The target is a PRD domain-containing protein from Bacillaceae: MKLEEYIERLRILLEQEVITTKSYEVALEAYNELLKVLNKTEVTQAEMLFTHLPMALTRINNEYIVEGPVKEIVDEIMNSKHFAIAKSQVDIIEENWGNVLPQGEKDFLYLHYTTVLDLNL

The starting nanobody, numbered sequentially along its chain, is: QVQLQESGGGLVQPGGSLRLSCAASGFTFSEKDMYWVRQAPEKGLEWVSTIFAALNFKRYKDSVKGRFTVSRDNAKNTLYLQMNSLKPEDAAQYYCATRESGGNYISYRGQGTQVTVSS

Co-folded model of the target and the binder:
């Protein structure tokens, strides 16, 4: 998925009021940051992560709390090959969001980021 | 009450294949993340694979990636594990599982089905 394709996907979600403007902006910046760390112009199989991300941010904005992954999966994620990069990317999202993200949502972001990084690195 | 029944285990040679099934009842199957876990005689319970209720997302333990495929049929309330290129280290009792809402760990499991890999 190229950046232009992602912008169009985000615009549709925003117009349908599925996501907020803040969620749109933070998610778009996150996509650009991933392109930088991959040193690529597009990301393979990014659609699930980059649909999940603005939805997760919108849930947080609406104070809707979800359960994170079970501890067995969290432990696997923390030991995965690209966790350090995934953590770095999520830290940037948290900084751009301006508030601490719930751990359950961060753990799902780590799950998605480690999956995408395995496919693109 | 939650009921899970595994089947499809057996004896295979290294490199062989098996397909495990798990019949589920007593809960809304389509709304639950489902897990495969396994236990070898000298080891604790080990997570193998997850299929999330969002049907496009699956995760695998690194040692089975590329060899095992998890799937589900929500119409039949059935979870599957296709196991290819089986190795001696895959020999274990295999369980399907789910978790309680609000729980942090994989809980509920059935009686399991035995997978034996020997030359």
């Amino acid at each position: 998925m190229k950046l232009e394709e992602y912008i169009e996907r985000l615009r549709i979600l925003l117009e349908q009021e599925v996501i907020t403007t803040k969620s749109y902006e933070v998610a778009l910046e996150a996509y650009n940051e991933l392109l930088k760390v991959l040193n690529k112009t597009e990301v393979t199989q990014a659609e699930m992560l980059f649909t999940h991300l603005p939805m997760a941010l919108t849930r947080i904005n609406n104070e809707y709390i979800v359960e994170g992954p079970v501890k067995e999966i969290v432990d696997e994620i923390m030991n995965s090959k690209h966790f350090a990069i995934a953590k770095s990317q999520v830290d940037i999202i948290e900084e751009n969001w301006g508030n601490v993200l719930p751990q359950g949502e961060k753990d799902f972001l780590y799950l998605h980021y480690t999956t995408v990084l395995d496919l693109n690195l | 009450q939650v009921q899970l029944q595994e089947s499809g285990g057996g004896l295979v040679q290294p490199g062989g294949s098996l397909r495990l099934s798990c019949a589920a009842s007593g809960f809304t199957f389509s709304e639950k993340d489902m897990y495969w876990v396994r236990q070898a005689p000298e080891k604790g319970l080990e997570w193998v694979s997850t299929i999330f209720a969002a049907l496009n997302f699956k995760r695998y333990k690194d040692s089975v990636k590329g060899r095992f495929t998890v799937s589900r049929d929500n119409a039949k309330n059935t979870l599957y594990l296709q196991m290819n290129s089986l190795k001696p280290e895959d020999a274990a009792q295999y369980y399907c599982a789910t978790r309680e809402s609000g729980g942090n760990y994989i809980s509920y499991r059935g009686q399991g089905t035995q997978v034996t890999v020997s030359s």

All structures and effects on binding described here are inferred by computation, and none has been observed experimentally.

The first mutant, Arg59Asn in CDR2, is predicted to weaken binding severely. In the parent, the arginine forms a salt bridge with target Glu76, lies against Leu111, and hydrogen-bonds to Thr114, Thr115 and the Leu111 backbone. The mutant cannot be placed reliably on the target, but asparagine is plausibly too short to reach across this helical surface.

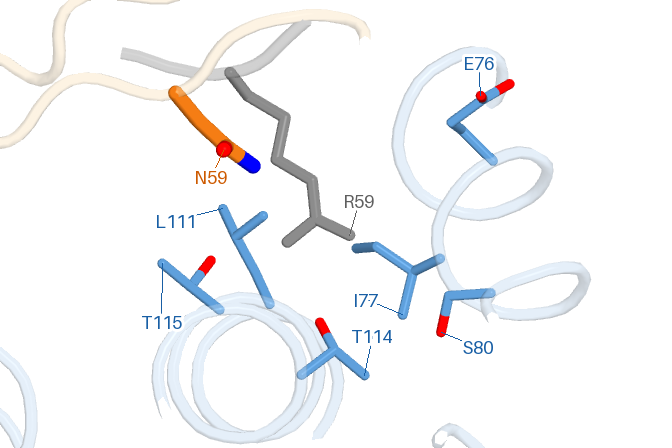
Arg59Asn is shown with the old side chain in gray, the new one in orange, and target residues, including Glu76, Leu111, Thr114 and Thr115, in blue. Dashes in these pictures mark polar contacts in a single prediction; the description keeps to bonds found in a majority of the models.

With Phe57Asp, also in CDR2, computed binding goes down sharply. The parent's phenyl ring rests against target Met48, Leu111, His112 and Thr115, whereas the mutant has no dependable binding geometry. A small carboxylate would cover little of this largely nonpolar patch and would be costly to strip of water.

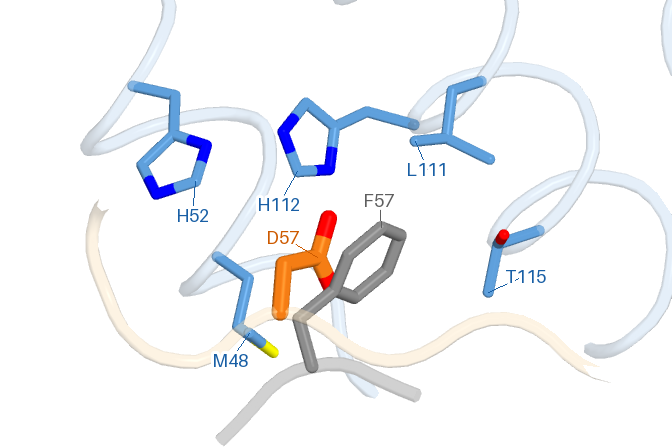
Phe57Asp is shown with target Met48, Leu111, His112 and Thr115.

Tyr35Met, in CDR1, is predicted to destabilize the complex greatly. Tyrosine contacts target Val70 and Ile73, and with methionine the binder's placement becomes uncertain. Although methionine is hydrophobic, its flexible chain may be a poor substitute for a flat, rigid ring.

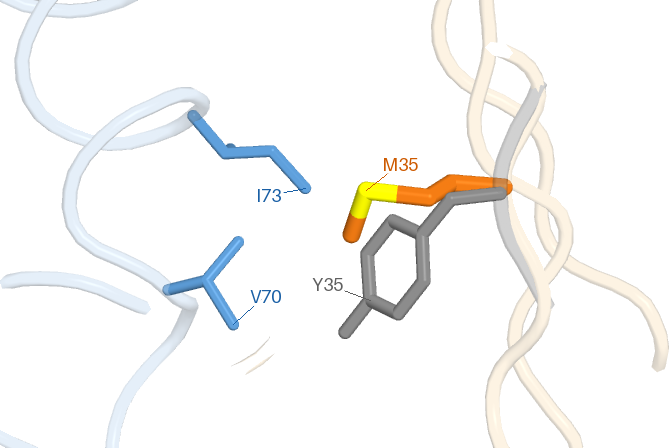
Tyr35Met is superimposed on the parent's pose beside target Val70 and Ile73.

The modelled interface also deteriorates markedly with Tyr35Leu, which yields no trustworthy pose. Since neither aliphatic residue replaces tyrosine beside target Val70 and Ile73, the position appears to need more than hydrophobicity, perhaps the ring's shape or its hydroxyl.

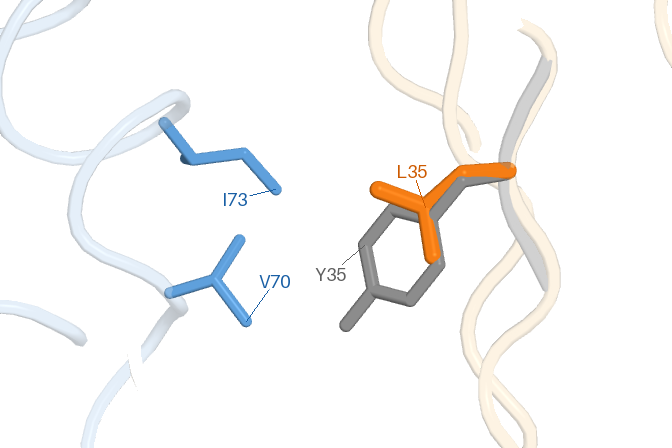
Tyr35Leu is overlaid on the parent's pose with target Val70 and Ile73.

In CDR3, Tyr105Lys is predicted to weaken binding. The parent's tyrosine lies along target Lys71 and Glu72, while the mutant's contacts cannot be assigned with confidence. Lysine could in principle pair with the glutamate, but repulsion from target Lys71 may outweigh that attraction.

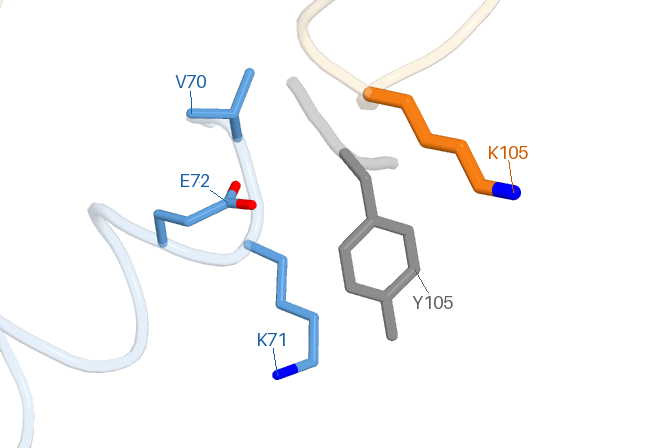
Tyr105Lys appears beside target Val70, Lys71 and Glu72.

Computed binding falls steeply with Arg99Asn, another CDR3 substitution. Arginine engages a target loop through a salt bridge to Glu67, a hydrogen bond to the Gly68 backbone and packing against Val70. No reliable pose emerges for asparagine, which presumably lacks both the reach and the charge for this role.

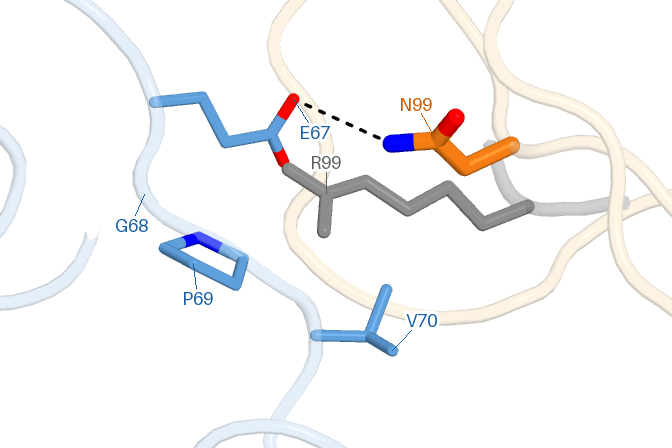
Arg99Asn is shown against the target loop from Glu67 to Val70.

Arg99Lys is likewise predicted to destabilize the complex severely, and leaves its geometry unresolved. Positive charge alone thus seems insufficient. Arginine's planar guanidinium group donates hydrogen bonds in several directions, and may hold target Glu67 and Gly68 together in a way that a single amine cannot.

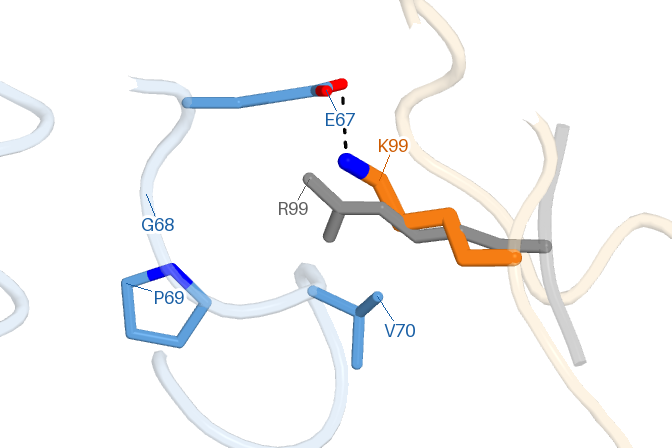
Arg99Lys is drawn with target Glu67, Gly68, Pro69 and Val70.

With Arg59Tyr in CDR2, the modelled interface improves greatly. The arginine's salt bridge and hydrogen bonds give way to ring packing against target Ile73, Glu76, Ile77 and Leu111, suggesting that this site prefers a broad hydrophobic face to a charge. Binder Phe52 gains contacts with target Ile73 and Phe108, and target Glu76 now pairs with binder Lys61 and escapes the nearby negative charge of binder Asp62. These gains apparently outweigh the lost contacts of binder Phe57 with target Thr115 and binder Gly102 with target Glu67. This mutant becomes the parent.

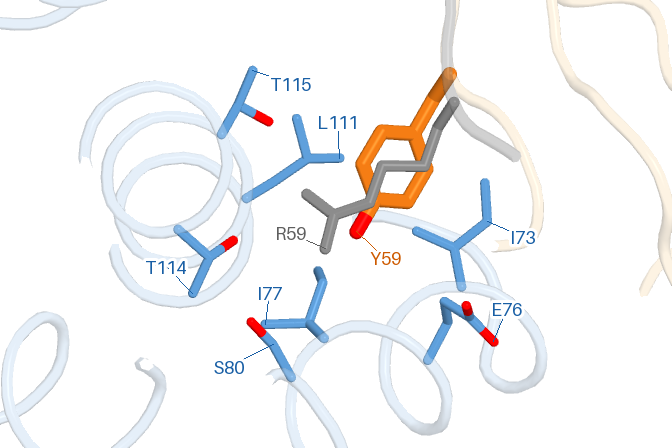
Arg59Tyr is shown among target residues including Ile73, Glu76, Ile77 and Leu111.

Tyr105Thr, in CDR3, is predicted to strengthen binding. The tyrosine, which in this parent touches only target Lys71, is replaced by a hydrogen-bonding partner for Glu72, while binder Arg99 loses some packing against target Glu67. A small, neutral hydroxyl side chain may suit this charged stretch better than either a ring or a lysine. The substitution is carried forward.

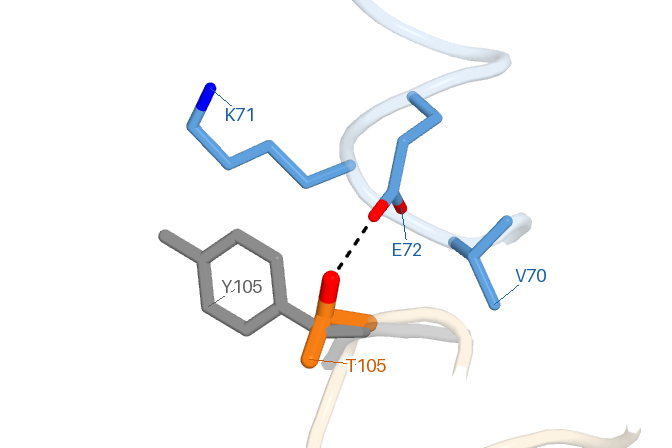
Tyr105Thr is drawn alongside target Val70, Lys71 and Glu72.

At the adjacent position, Ile106Tyr sends computed binding sharply down. Isoleucine contacts target Val70 and Glu72, and its backbone hydrogen-bonds to the latter, whereas tyrosine keeps only the Glu72 packing. Hydrogen bonds from binder Asn104 and Thr105 to target Lys71 and Glu72 also disappear, although binder Gly102 regains its bond to target Glu67. The larger ring probably displaces this part of CDR3.

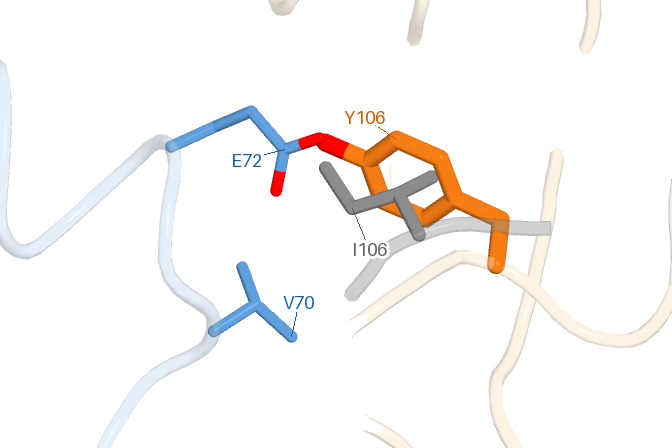
Ile106Tyr is shown with target Val70 and Glu72.

Ala54Glu, in CDR2, is predicted to stabilize the complex. Alanine makes no persistent contact, but glutamate reaches the target's His52 with a hydrogen bond and the target's Arg59 with a salt bridge. Binder Phe57 also recovers its contact with target Thr115. The new polar interactions seem to more than repay the loss of hydrogen bonds from binder Thr105 and Ile106 to target Glu72, and the mutant becomes the parent.

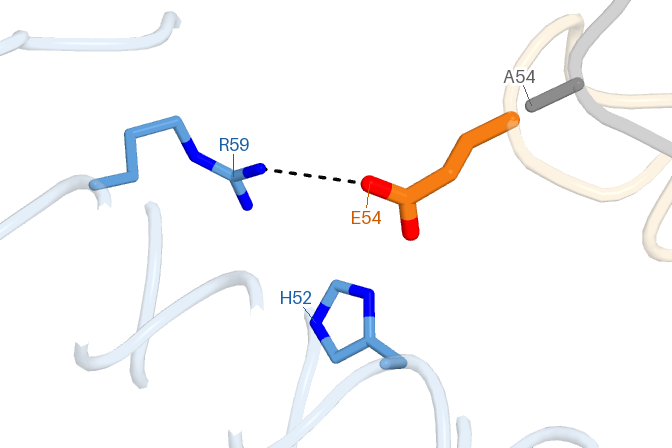
Ala54Glu appears with target His52 and Arg59.

Computed binding is essentially unchanged by Ile106Val in CDR3. Valine retains the contact with target Val70 but not that with Glu72, which instead hydrogen-bonds to binder Thr105. Considered alongside the tyrosine mutant, this suggests that a compact, branched side chain against Val70 is sufficient. The parent keeps isoleucine.

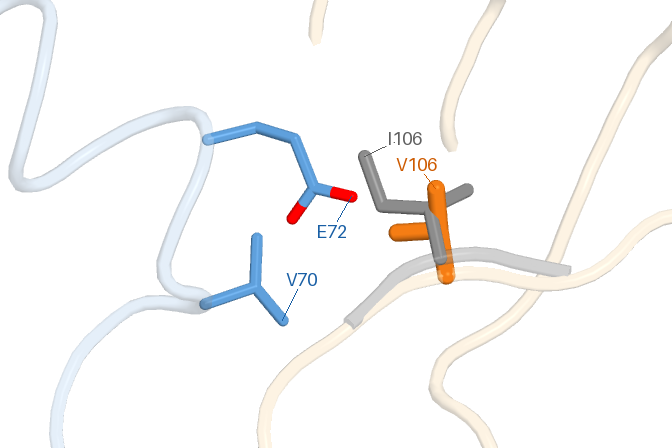
Ile106Val is drawn beside target Val70 and Glu72.

Asn104Asp, in the same loop, leaves the modelled interface about as favorable as before and is not adopted. Both residues form a backbone-to-backbone hydrogen bond with target Lys71, which may explain why the side-chain charge matters little. The bond from binder Thr105 to target Glu72 returns without evident benefit.

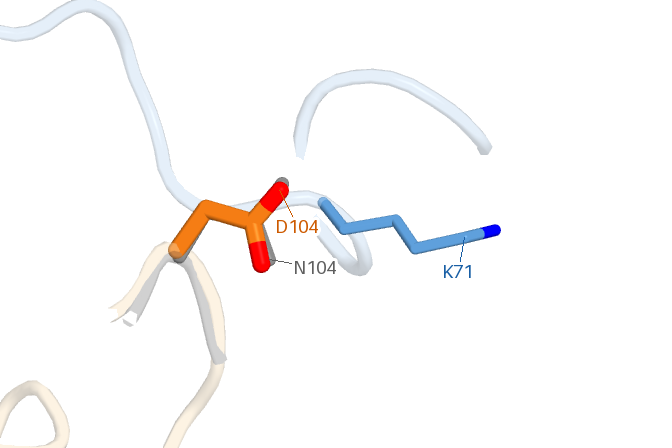
Asn104Asp is shown next to target Lys71.

Leu55Arg, in CDR2, is predicted to have little effect on binding. Arginine lies against target Met48 and Thr51 as leucine does, presumably through its aliphatic stem. Binder Glu54 loses its salt bridge to target Arg59, while binder Thr105 and Ile106 regain hydrogen bonds to target Glu72, and these changes may cancel. Leucine is retained.

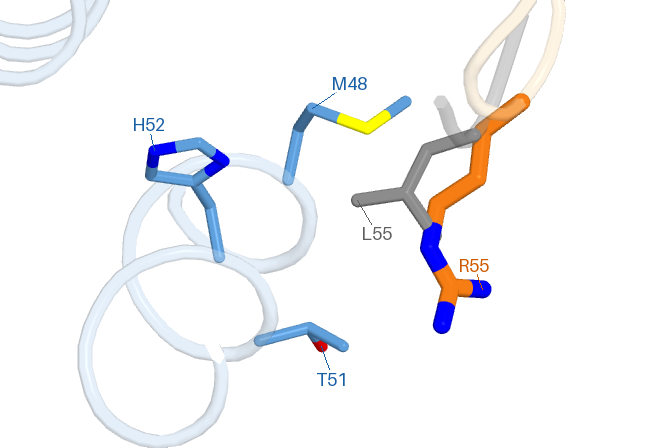
Leu55Arg appears with target Met48, Thr51 and His52.

The modelled interface deteriorates severely with the CDR2 substitution Glu54Lys. The bonds to target His52 and Arg59 are lost, and a positive charge now sits close to that arginine, making repulsion a likely contributor. Binder Phe52 and Phe57 also lose contact with target Ile73 and Thr115, respectively, and restored hydrogen bonds to target Glu72 do not compensate.

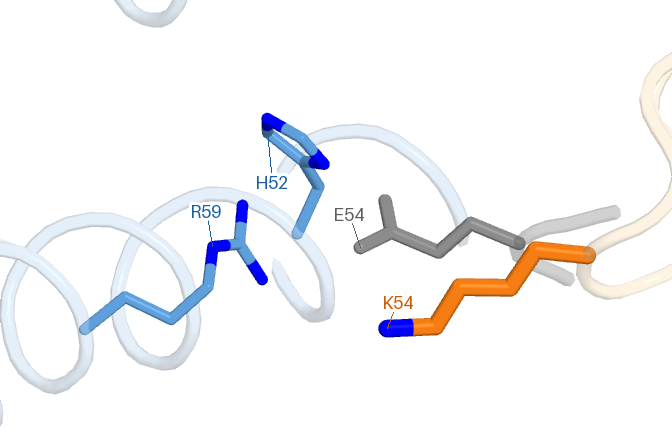
Glu54Lys is drawn with target His52 and Arg59.

Thr50Gln, also in CDR2, is predicted to weaken binding greatly. Threonine sits against target Ile73, a residue also contacted by binder Trp47, Phe52 and Tyr59. The mutant has no well-defined pose, but a longer polar side chain could crowd this hydrophobic cluster.

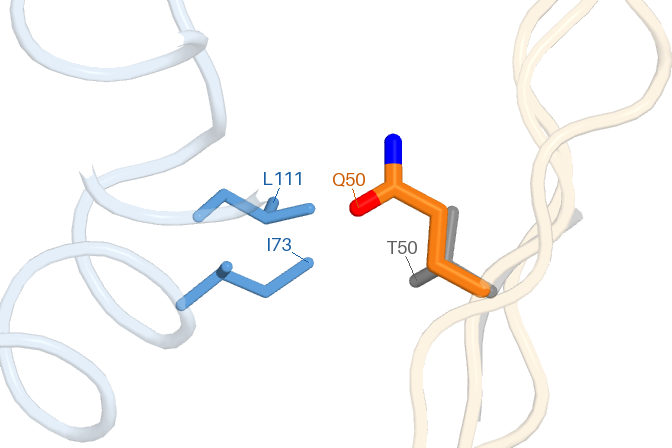
Thr50Gln is shown near target Ile73 and Leu111.

With Arg99Met in CDR3, computed binding drops far below that of the parent. Methionine preserves the packing on target Val70 but forms neither the Glu67 salt bridge nor the Gly68 hydrogen bond. Among other shifts, binder Asn104 loses its backbone bond to target Lys71, and binder Asp62 again approaches the like charge of target Glu76. Together with the asparagine and lysine mutants, this points to a need for the guanidinium group itself.

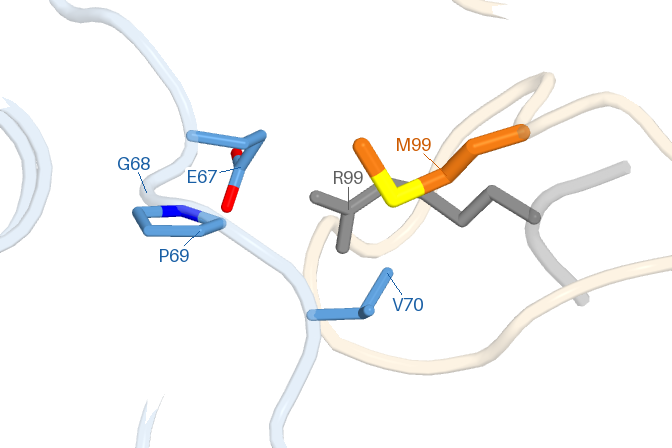
Arg99Met appears beside the target loop from Glu67 to Val70.

Glu54Asp, in CDR2, is predicted to destabilize the complex strongly. Where glutamate bonds to target His52 and Arg59, aspartate makes no lasting contact, and the only gain is the bond from binder Thr105 to target Glu72. The charge is conserved, so the missing methylene probably leaves the carboxylate out of reach, although the contacts alone do not explain so large a penalty.

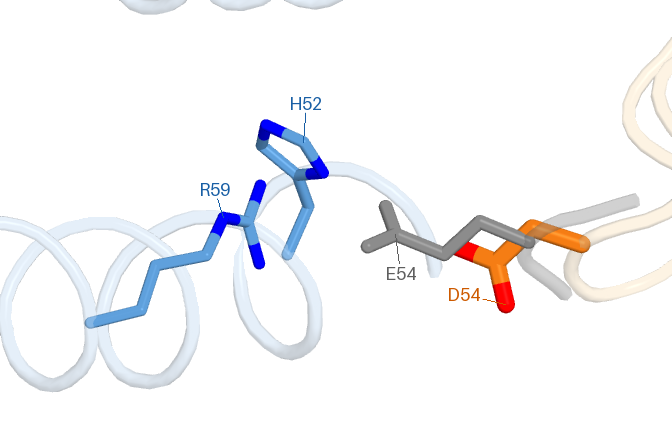
Glu54Asp is shown alongside target His52 and Arg59.

The best design of the series is Ala54Glu+Arg59Tyr+Tyr105Thr, which has a confidently modelled interface and is predicted to bind far more strongly than the starting nanobody: QVQLQESGGGLVQPGGSLRLSCAASGFTFSEKDMYWVRQAPEKGLEWVSTIFAELNFKYYKDSVKGRFTVSRDNAKNTLYLQMNSLKPEDAAQYYCATRESGGNTISYRGQGTQVTVSS

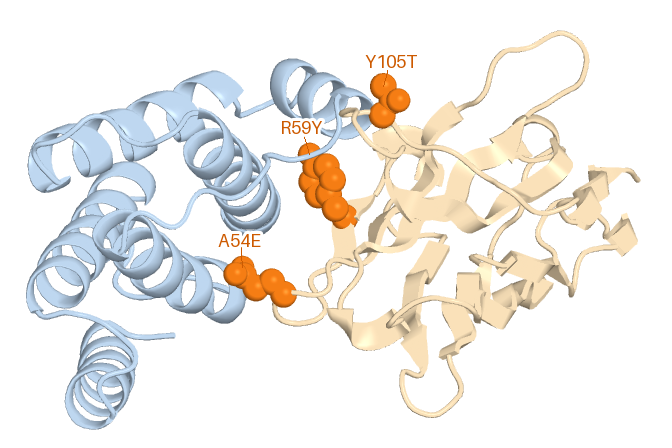
The whole final complex is shown with the target in pale blue, the binder in pale orange, and the side chains of Ala54Glu+Arg59Tyr+Tyr105Thr as orange spheres.

For this target, the predictions favor an aromatic binding face flanked by precisely placed charges. Binder Trp47, Phe52, Phe57 and Tyr59 cover the helical surface around target Met48, Ile73, Ile77, Phe108 and Leu111, with a small threonine at binder position 50, while binder Tyr35 rests on target Val70. Binder position 99 calls for arginine to hold the target's Glu67 and Gly68, and position 54 for glutamate, long enough to reach the target's His52 and Arg59. Framework Lys61 and Lys65 add salt bridges to target Glu76 and Asp118, although their contributions, like those of Trp47 and Phe52, are not tested by substitution.

In CDR3, the models prefer threonine at position 105, even though its hydrogen bond comes and goes, and isoleucine or valine at 106. Binder positions 55 and 104 tolerate the one alternative tried at each. The predictions argue against short polar residues at 57 and 59, aliphatic replacements at 35, added bulk at 50 and 106, and lysine at 54 or 105, near the target's own positive charges. Even substitutions that conserve charge are disfavored at 54 and 99, where length and hydrogen-bonding geometry appear to matter as much as the charge itself.